The target is an ASCH domain-containing protein from Herpetosiphon.

Target sequence: MSEAANAYYFSEGQVWRYHTRPNEPESAILINKIEYHSGLGAIFHISIAGVQVKNPHGEEPLTQLGHFPVVAASLEQSLTELVDTNVDNPSYLEGYESWREAFVQGKAGVFNIPVEQIISFVEEAINRSEA

Starting binder sequence: QNFILTFSDGTEYILKKSHGYIREIGDKVYFFFNIEVEDVDDEDETYYLHSFGYYDKKDRSLGFKLLELIEDIDEEEAEEIAEERFDELIEQ

Modelled complex:
């Protein structure tokens, strides 16, 4: 039986370490906002710091991802250690408001995969872009 | 290893290939993504998810917006719509 799921208590303002991509050992996840949805359960609006996402337009990697909506399963499969609380990061709000507008219209969704895979998806998407 | 996105009605989509557009304006680099998605329960149905992102070169932080699922169009039409939306979003 898994004991990890019962040990987690998620709340807004928490910063967590997680199972990172190999090149991002210092990366951390901030839980900005938790919403409850009747069909999907809890939706977590996270920011991710300390990434090293390949930058198609510059020499240095991107180091922060501002907003992603995930379900509890994504966090339960990803998070390892709580390292801070009561952290506030208003920079997620622009992405959150845009997502929420589409979501209430049934035109946006939430991720249900491990966070490191979400980061890989974003990296792949931005490196396929062309001018 | 499928990337799955779940929508408010419980529908699950597999995120497939994407085609993007990039523009640098001042201190920001803008991305628009036309993402092909497939209904998990109906692999013959293809939809397009438009997404918008940018980063500020000064802080190297990527902002990402999930804009809209587009139904009942083909790839060429989806790309035309994506290009128009991108122009509208960045010319404000």
């Amino acid at each position: 039986m898994s004991e990890a799921a019962n040990a987690y208590y998620f709340s807004e303002g928490q910063v967590w370490r997680y199972h990172t991509r190999p090149n991002e050992p210092e990366s951390a996840i901030l839980i900005n906002k938790i919403e409850y949805h009747s069909g999907l359960g809890a939706i977590f609006h996270i920011s991710i710091a300390g990434v090293q996402v390949k930058n198609p337009h510059g020499e240095e990697p991107l180091t922060q991802l501002g907003h992603f909506p995930v379900v509890a399963a994504s966090l339960e499969q990803s998070l390892t250690e709580l390292v801070d609380t009561n952290v506030d990061n208003p920079s997620y709000l622009e992405g959150y408001e845009s997502w929420r507008e589409a979501f209430v219209q049934g035109k946006a969704g939430v991720f249900n995969i491990p966070v490191e895979q979400i980061i890989s998806f974003v990296e792949e998407a931005i490196n396929r872009s062309e001018a | 290893q499928n990337f799955i996105l779940t929508f408010s009605d419980g529908t699950e989509y597999i995120l497939k290939k994407s085609h993007g557009y990039i523009r640098e304006i001042g201190d920001k680099v803008y991305f628009f993504f036309n993402i092909e998605v497939e209904d998990v329960d109906d692999e013959d149905e293809t939809y397009y998810l438009h997404s918008f992102g940018y980063y500020d070169k000064k802080d190297r932080s990527l902002g990402f917006k999930l804009l809209e699922l587009i139904e009942d169009i083909d790839e060429e039409e989806a790309e035309e719509i994506a290009e128009e939306r991108f122009d509208e979003l960045i010319e404000q």

Every structure and outcome here is computed rather than measured, with each replacement's effect inferred from the predicted interface.

## Variant 1: V29I

Does V29I improve affinity over the template, our best design so far and for now the starting binder?

Prediction: No, affinity is steady. The binder's Val29 rests against the target's His57, and isoleucine does the same. The extra carbon finds no new partner, so there seems little to gain, and the template stays.

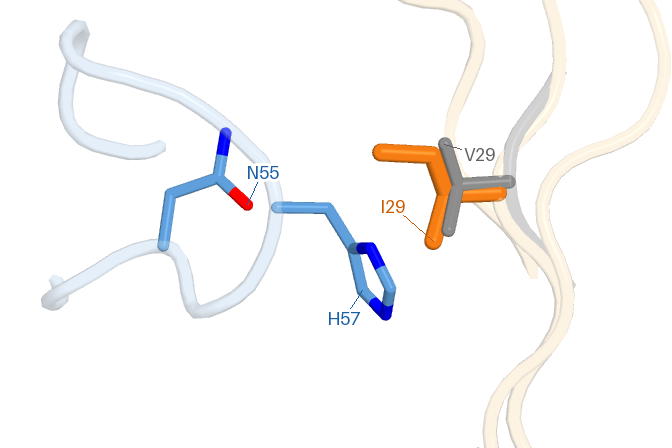
V29I beside the target's Asn55 and His57, with the old side chain gray, the new one orange and target residues blue, as in all the close-ups. Dashes in these pictures mark polar contacts in a single prediction; some don't hold up in repeat predictions, and the text doesn't count them.

## Variant 2: I4F/L5F/L67M

Is binding impaired by I4F/L5F/L67M?

Prediction: No, it's preserved. On the binder's first strand, Phe5 lies against the target's Gly109, Val110 and Phe111, as leucine did, while position 4 trades the target's Asn112 for Ile113. In a binder loop, Met67 reaches the target's Phe111. These larger nonpolar side chains appear to fit without adding much, and none is kept.

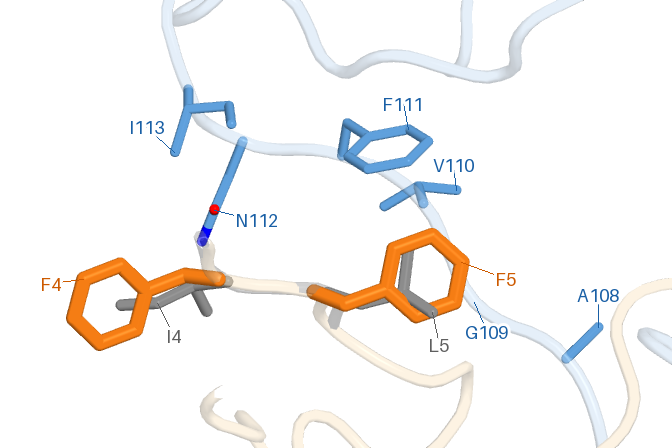
L5F and I4F along the target's Ala108 to Ile113.

## Variant 3: F7K/L49A/L69T

Does the F7K/L49A/L69T variant bind more tightly or more loosely than the template?

Prediction: More loosely. The binder's Phe7 covers the target loop from Lys107 to Gly109, whereas lysine offers only a hydrogen bond to the backbone of Gly106. Thr69 gives up the packing and backbone hydrogen bond that Leu69 has with the target's Lys107, and Ala49 loses a faint contact there. Stripping nonpolar cover from this loop probably hurts, though no single replacement can be blamed. The template stays.

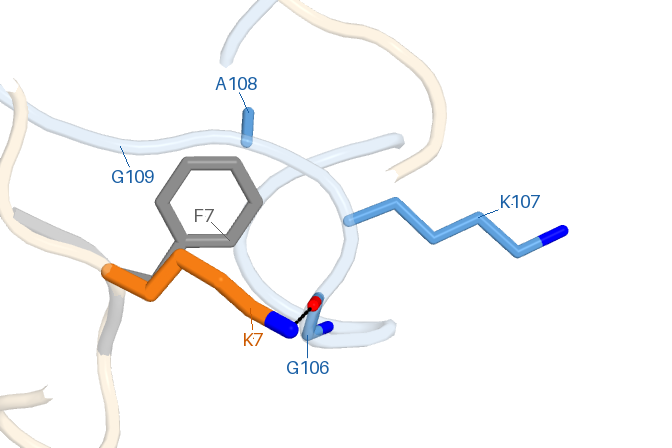
F7K at the target loop from Gly106 to Gly109.

## Variant 4: Y54F

Can the Y54F variant out-bind the template?

Prediction: No, it ties. Removing the hydroxyl from the binder's Tyr54 removes its hydrogen bond to the target's Glu94, leaving a ring that only grazes that residue. The bond apparently contributes little, perhaps because water can satisfy the glutamate equally well. Tyr54 stays.

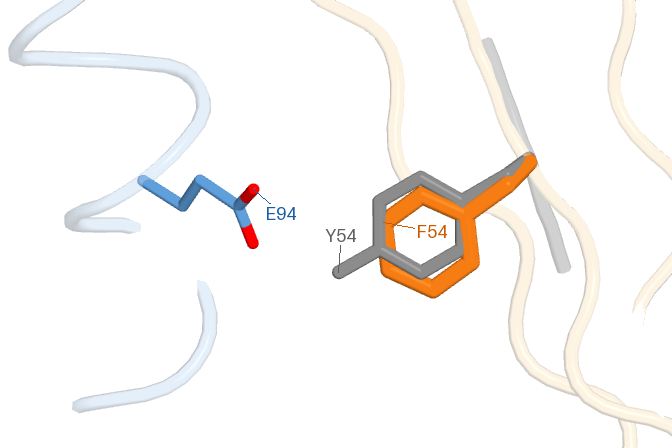
Y54F next to the target's Glu94.

## Variant 5: L15N/D59E/L62V

L15N/D59E/L62V: good idea or bad idea for binding?

Prediction: Neither, really. Binding holds steady. The binder's Val62 preserves leucine's contacts, touching the target's Leu62 and Leu65 and pairing with the backbone of Gln64 and Gly66. Asn15 largely lets go of the target's Phe121, which suggests that Leu15 is a minor contributor, and binder position 59 stays on the fringe. The template is unchanged.

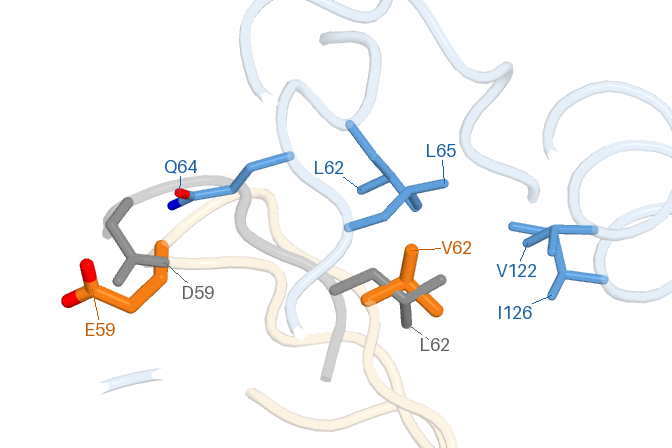
L62V and D59E, with the target's Leu62, Gln64, Leu65, Val122 and Ile126.

## Variant 6: F3W/F7T/L66Q

Does F3W/F7T/L66Q bring about stronger binding than the template's?

Prediction: No, binding weakens. The binder's Trp3 meets the same target residues as phenylalanine (Ile113, Gln117 and Phe121), and position 66 skims the target's Ser98 either way. The clearest change is at position 7, where the small threonine keeps the target's Ala108 but loses Lys107 and Gly109. That makes F7T the leading suspect, although it isn't tested alone. The variant is dropped.

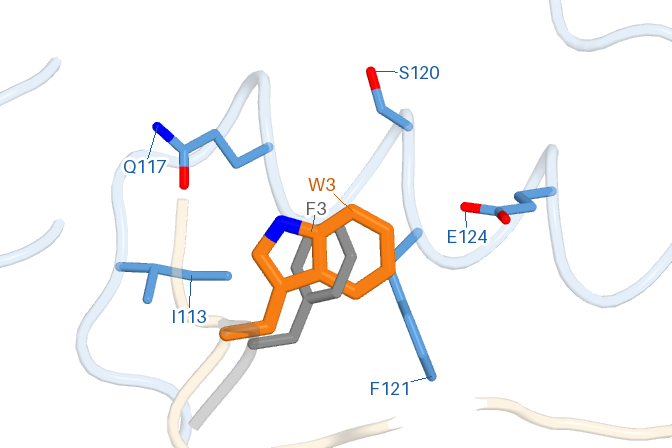
F3W among the target's Ile113, Gln117, Ser120, Phe121 and Glu124.

## Variant 7: T6E

Does T6E improve the binder's affinity for the target?

Prediction: Yes, affinity improves. Binder position 6 keeps its backbone hydrogen bond to the target's Val110, while trading a hydrogen bond with Asn112 for contact with Leu40. Glutamate has a nonpolar stem beneath its charge, and its longer reach may be what helps, though the contacts explain the gain only partly. This variant becomes the template.

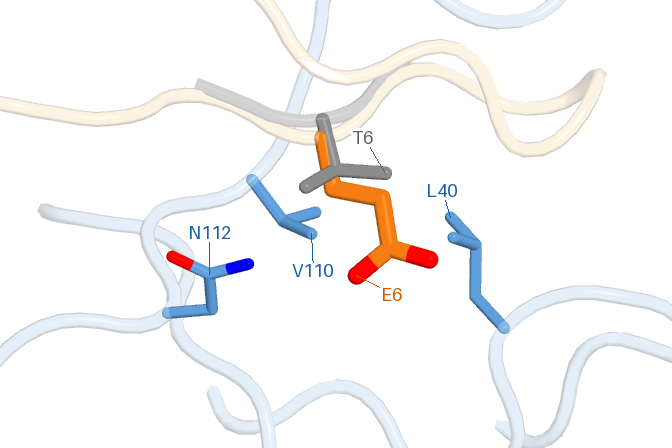
T6E with the target's Leu40, Val110 and Asn112.

## Variant 8: G20L

Is binding impaired by G20L?

Prediction: Yes, impaired. Gly20, on the binder's second strand, makes a backbone hydrogen bond to Glu130 in the target's tail. Leucine gains contact with the target's Ile126 but loses that bond, and the binder's His19 and Ile22 lose their hydrogen bonds to Glu130 too. Having no side chain probably lets the tail lie close, so Gly20 stays.

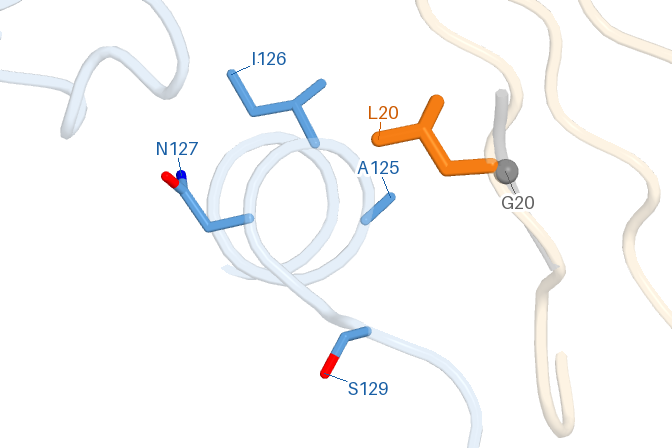
G20L near the target's Ala125, Ile126, Asn127 and Ser129.

## Variant 9: F7M

Does the F7M variant bind more tightly or more loosely than the template?

Prediction: More loosely. The binder's Met7 still touches the target's Lys107 and Ala108 but no longer Gly109, and the binder's Glu12 loses a hydrogen bond to the target's Asn112. A flexible chain may cover this loop less reliably than a flat ring. The template keeps Phe7.

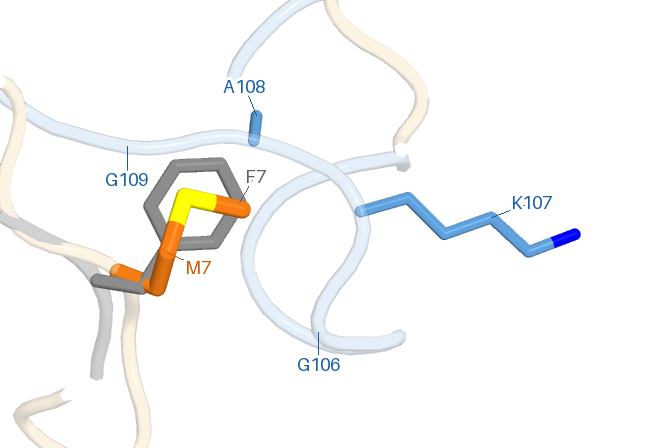
F7M against the target's Gly106, Lys107, Ala108 and Gly109.

## Variant 10: F7M/R60K/L67R

Can the F7M/R60K/L67R variant out-bind the template?

Prediction: Yes, it can. The binder's Lys60 keeps arginine's salt bridge to the target's Glu60, nestles against Leu62 and Thr63, and adds a backbone hydrogen bond to Gln64. Where the binder's Leu67 had only glancing contacts, arginine hydrogen bonds to the target's His67 and the backbone of Gly95. Met7 reaches the target's Gly109 this time.

Since F7M alone is unfavorable, the gain likely comes from R60K, L67R or both. All three enter the template.

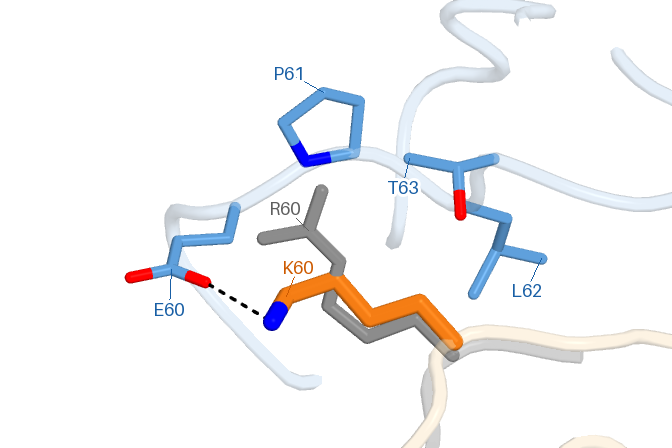
R60K beside the target's Glu60, Pro61, Leu62 and Thr63.

## Variant 11: F3Y/S18T/G63T

F3Y/S18T/G63T: good idea or bad idea for binding?

Prediction: Good idea, affinity rises. The binder's Tyr3 retains the ring contacts with the target's Ile113, Gln117 and Phe121 and adds a hydrogen bond to Glu124, a natural partner for a hydroxyl. Thr18 settles against the target's Ala125, which serine only brushed, and Thr63 reaches the target's Glu94, where glycine had no lasting contact. Each adds something, so the credit can't be divided, and all are carried forward.

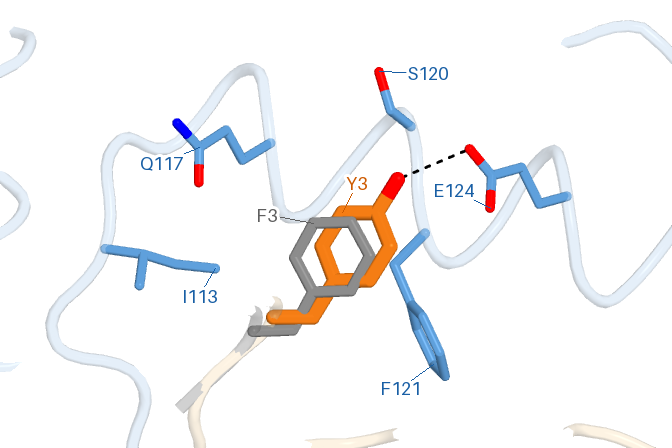
F3Y with the target's Ile113, Gln117, Ser120, Phe121 and Glu124.

## Variant 12: L5E/L62V/F64E

Does L5E/L62V/F64E bring about stronger binding than the template's?

Prediction: No, binding weakens drastically, and the binder cannot be placed reliably on the target. In the template, Leu5 lies against the target's Gly109 to Phe111, and Phe64 against the target's Phe68. Putting charges into such nonpolar contacts is usually costly. L62V is tolerated in variant 5, so the glutamates are the likelier cause. Nothing is kept.

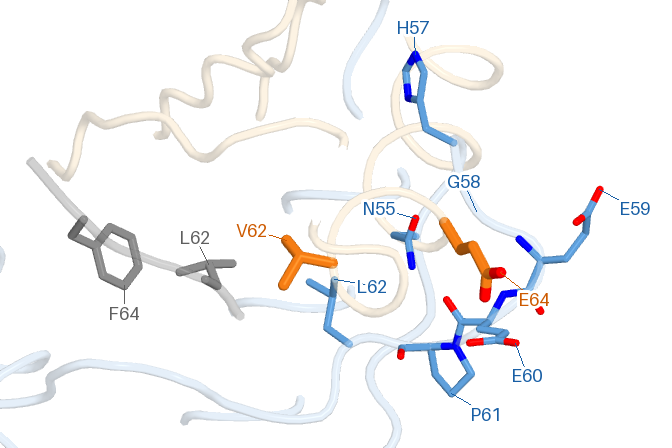
L62V and F64E laid onto the template's pose, with the target's Asn55 and His57 through Leu62.

## Variant 13: L62H/R67L/L69D

Does L62H/R67L/L69D improve the binder's affinity?

Prediction: No, affinity drops steeply, leaving no trustworthy arrangement of the complex. Histidine brings a polar ring to where the binder's Leu62 meets the target's Leu62 and Leu65. Aspartate replaces Leu69, which lies along the target's Lys107, and R67L removes the side chain that hydrogen bonds near the target's His67. Earlier templates manage with Leu67, so suspicion falls mainly on the other two replacements. The template stands.

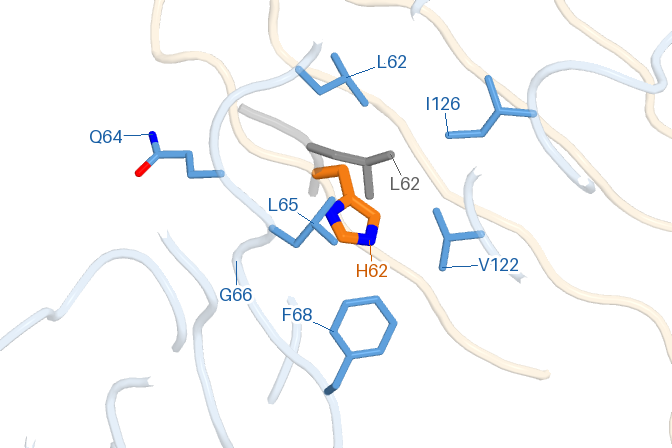
L62H with the target's Leu62, Gln64, Leu65, Gly66, Phe68, Val122 and Ile126.

## Variant 14: L5I/G20L/I35A

Is binding impaired by L5I/G20L/I35A?

Prediction: Yes, severely, and no dependable binding position emerges. G20L already disturbs the pairing with the target's Glu130 in variant 8. Here it comes with a smaller side chain at binder position 35, where isoleucine touches the target's Phe121, and different branching at position 5, beside the target's Val110 and Phe111. These changes may compound, but their shares are unknown. The variant is discarded.

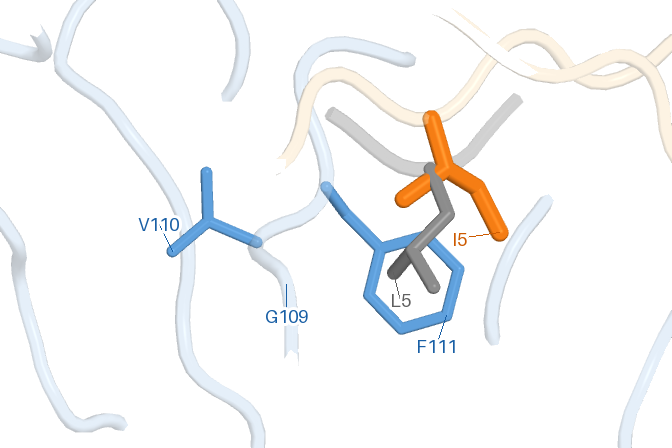
L5I laid onto the template's pose, beside the target's Gly109, Val110 and Phe111.

## Variant 15: M7Y/K65Y/E68D

Does the M7Y/K65Y/E68D variant bind more tightly or more loosely than the template?

Prediction: More tightly. Tyr7 restores a ring to the binder's first strand, extending its cover to the target's Gly106 and hydrogen bonding to the backbone of Lys107. Tyr65 swaps lysine's salt bridge with the target's Glu94 for a hydrogen bond and lies along the helix at Glu94, Gly95 and Ser98. The binder's Asp68 is as peripheral as glutamate was.

Both tyrosines pair a broad surface with a polar tip, a plausible source of the gain, though neither is tested alone. This becomes the template.

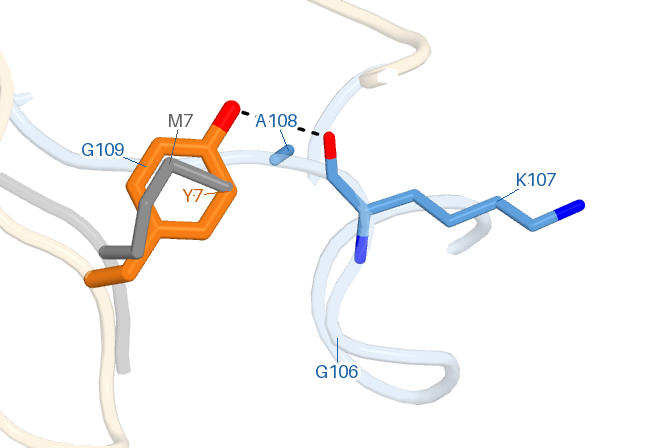
M7Y over the target's Gly106 to Gly109.

## Variant 16: L5Y

Can the L5Y variant out-bind the template?

Prediction: No, it falls far short. The binder's Tyr5 keeps leucine's contacts with the target's Val110 and Phe111 and even hydrogen bonds to the backbone of Gly109. Meanwhile, the binder's Ile4 loses its backbone bond to the target's Asn112, and Lys60 loses some packing.

These shifts hardly account for so large a drop. Phenylalanine is tolerated here in variant 2, on an earlier template, so the hydroxyl may be hard to accommodate in this nonpolar spot. Leu5 stays.

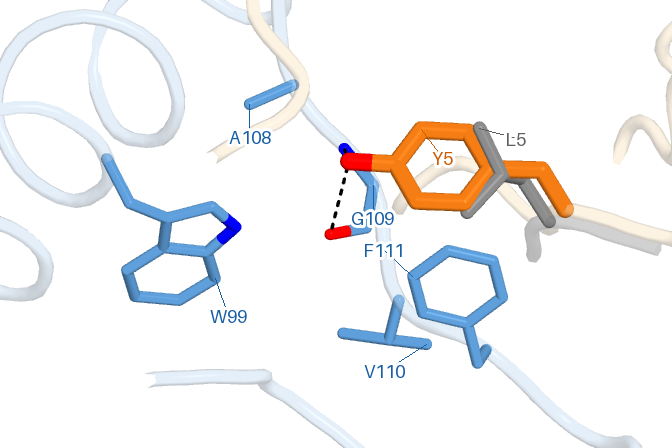
L5Y with the target's Trp99 and Ala108 to Phe111.

## What this target wants

The best design overall is variant 15, which has a confidently modelled interface and is predicted to bind far better than the starting binder. Relative to the start, it carries F3Y/T6E/F7Y/S18T/R60K/G63T/K65Y/L67R/E68D.

Final binder sequence: QNYILEYSDGTEYILKKTHGYIREIGDKVYFFFNIEVEDVDDEDETYYLHSFGYYDKKDKSLTFYLRDLIEDIDEEEAEEIAEERFDELIEQ

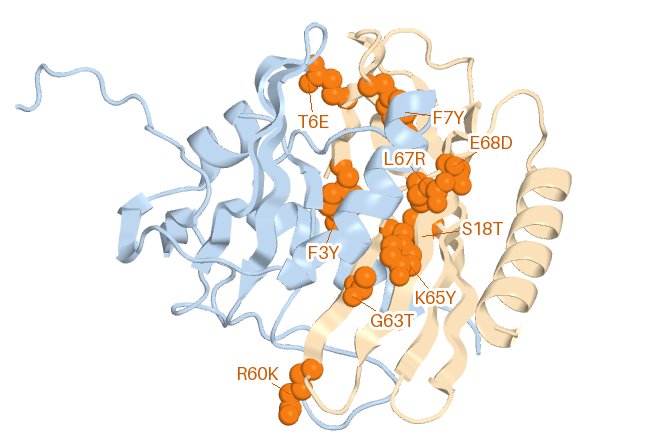
The whole final complex, with the target pale blue, the binder pale orange and side chains that differ from the start as orange spheres.

The predictions favor a binder that pairs backbone to backbone with the target: the first strand with Val110 and Asn112, positions 60 and 62 with Thr63, Gln64 and Gly66, position 69 with Lys107, and positions 20 and 22 with Glu130.

Along the binder's first strand, they favor an aromatic ring at 3, leucine at 5, glutamate at 6 and a ring at 7 to cover the target's Gly106 to Gly109. Tyrosine features at 3, 7 and 65, where it finds hydrogen bond partners, though each arrives alongside other replacements. The same caution applies to Lys60, which faces the target's Glu60, and to Arg67, which ends up against the target's Ser98 and Ala102. Binder positions 62, 64 and 69 appear best left nonpolar, while 29 and 54 tolerate conservative changes.

The clearest things to avoid, according to the predictions, are tyrosine at binder position 5 and bulk in place of Gly20. Giving up the ring at 7 also looks unfavorable, as does putting charge into the nonpolar contacts at 5, 64 and 69, although the evidence on charge comes only from combined replacements.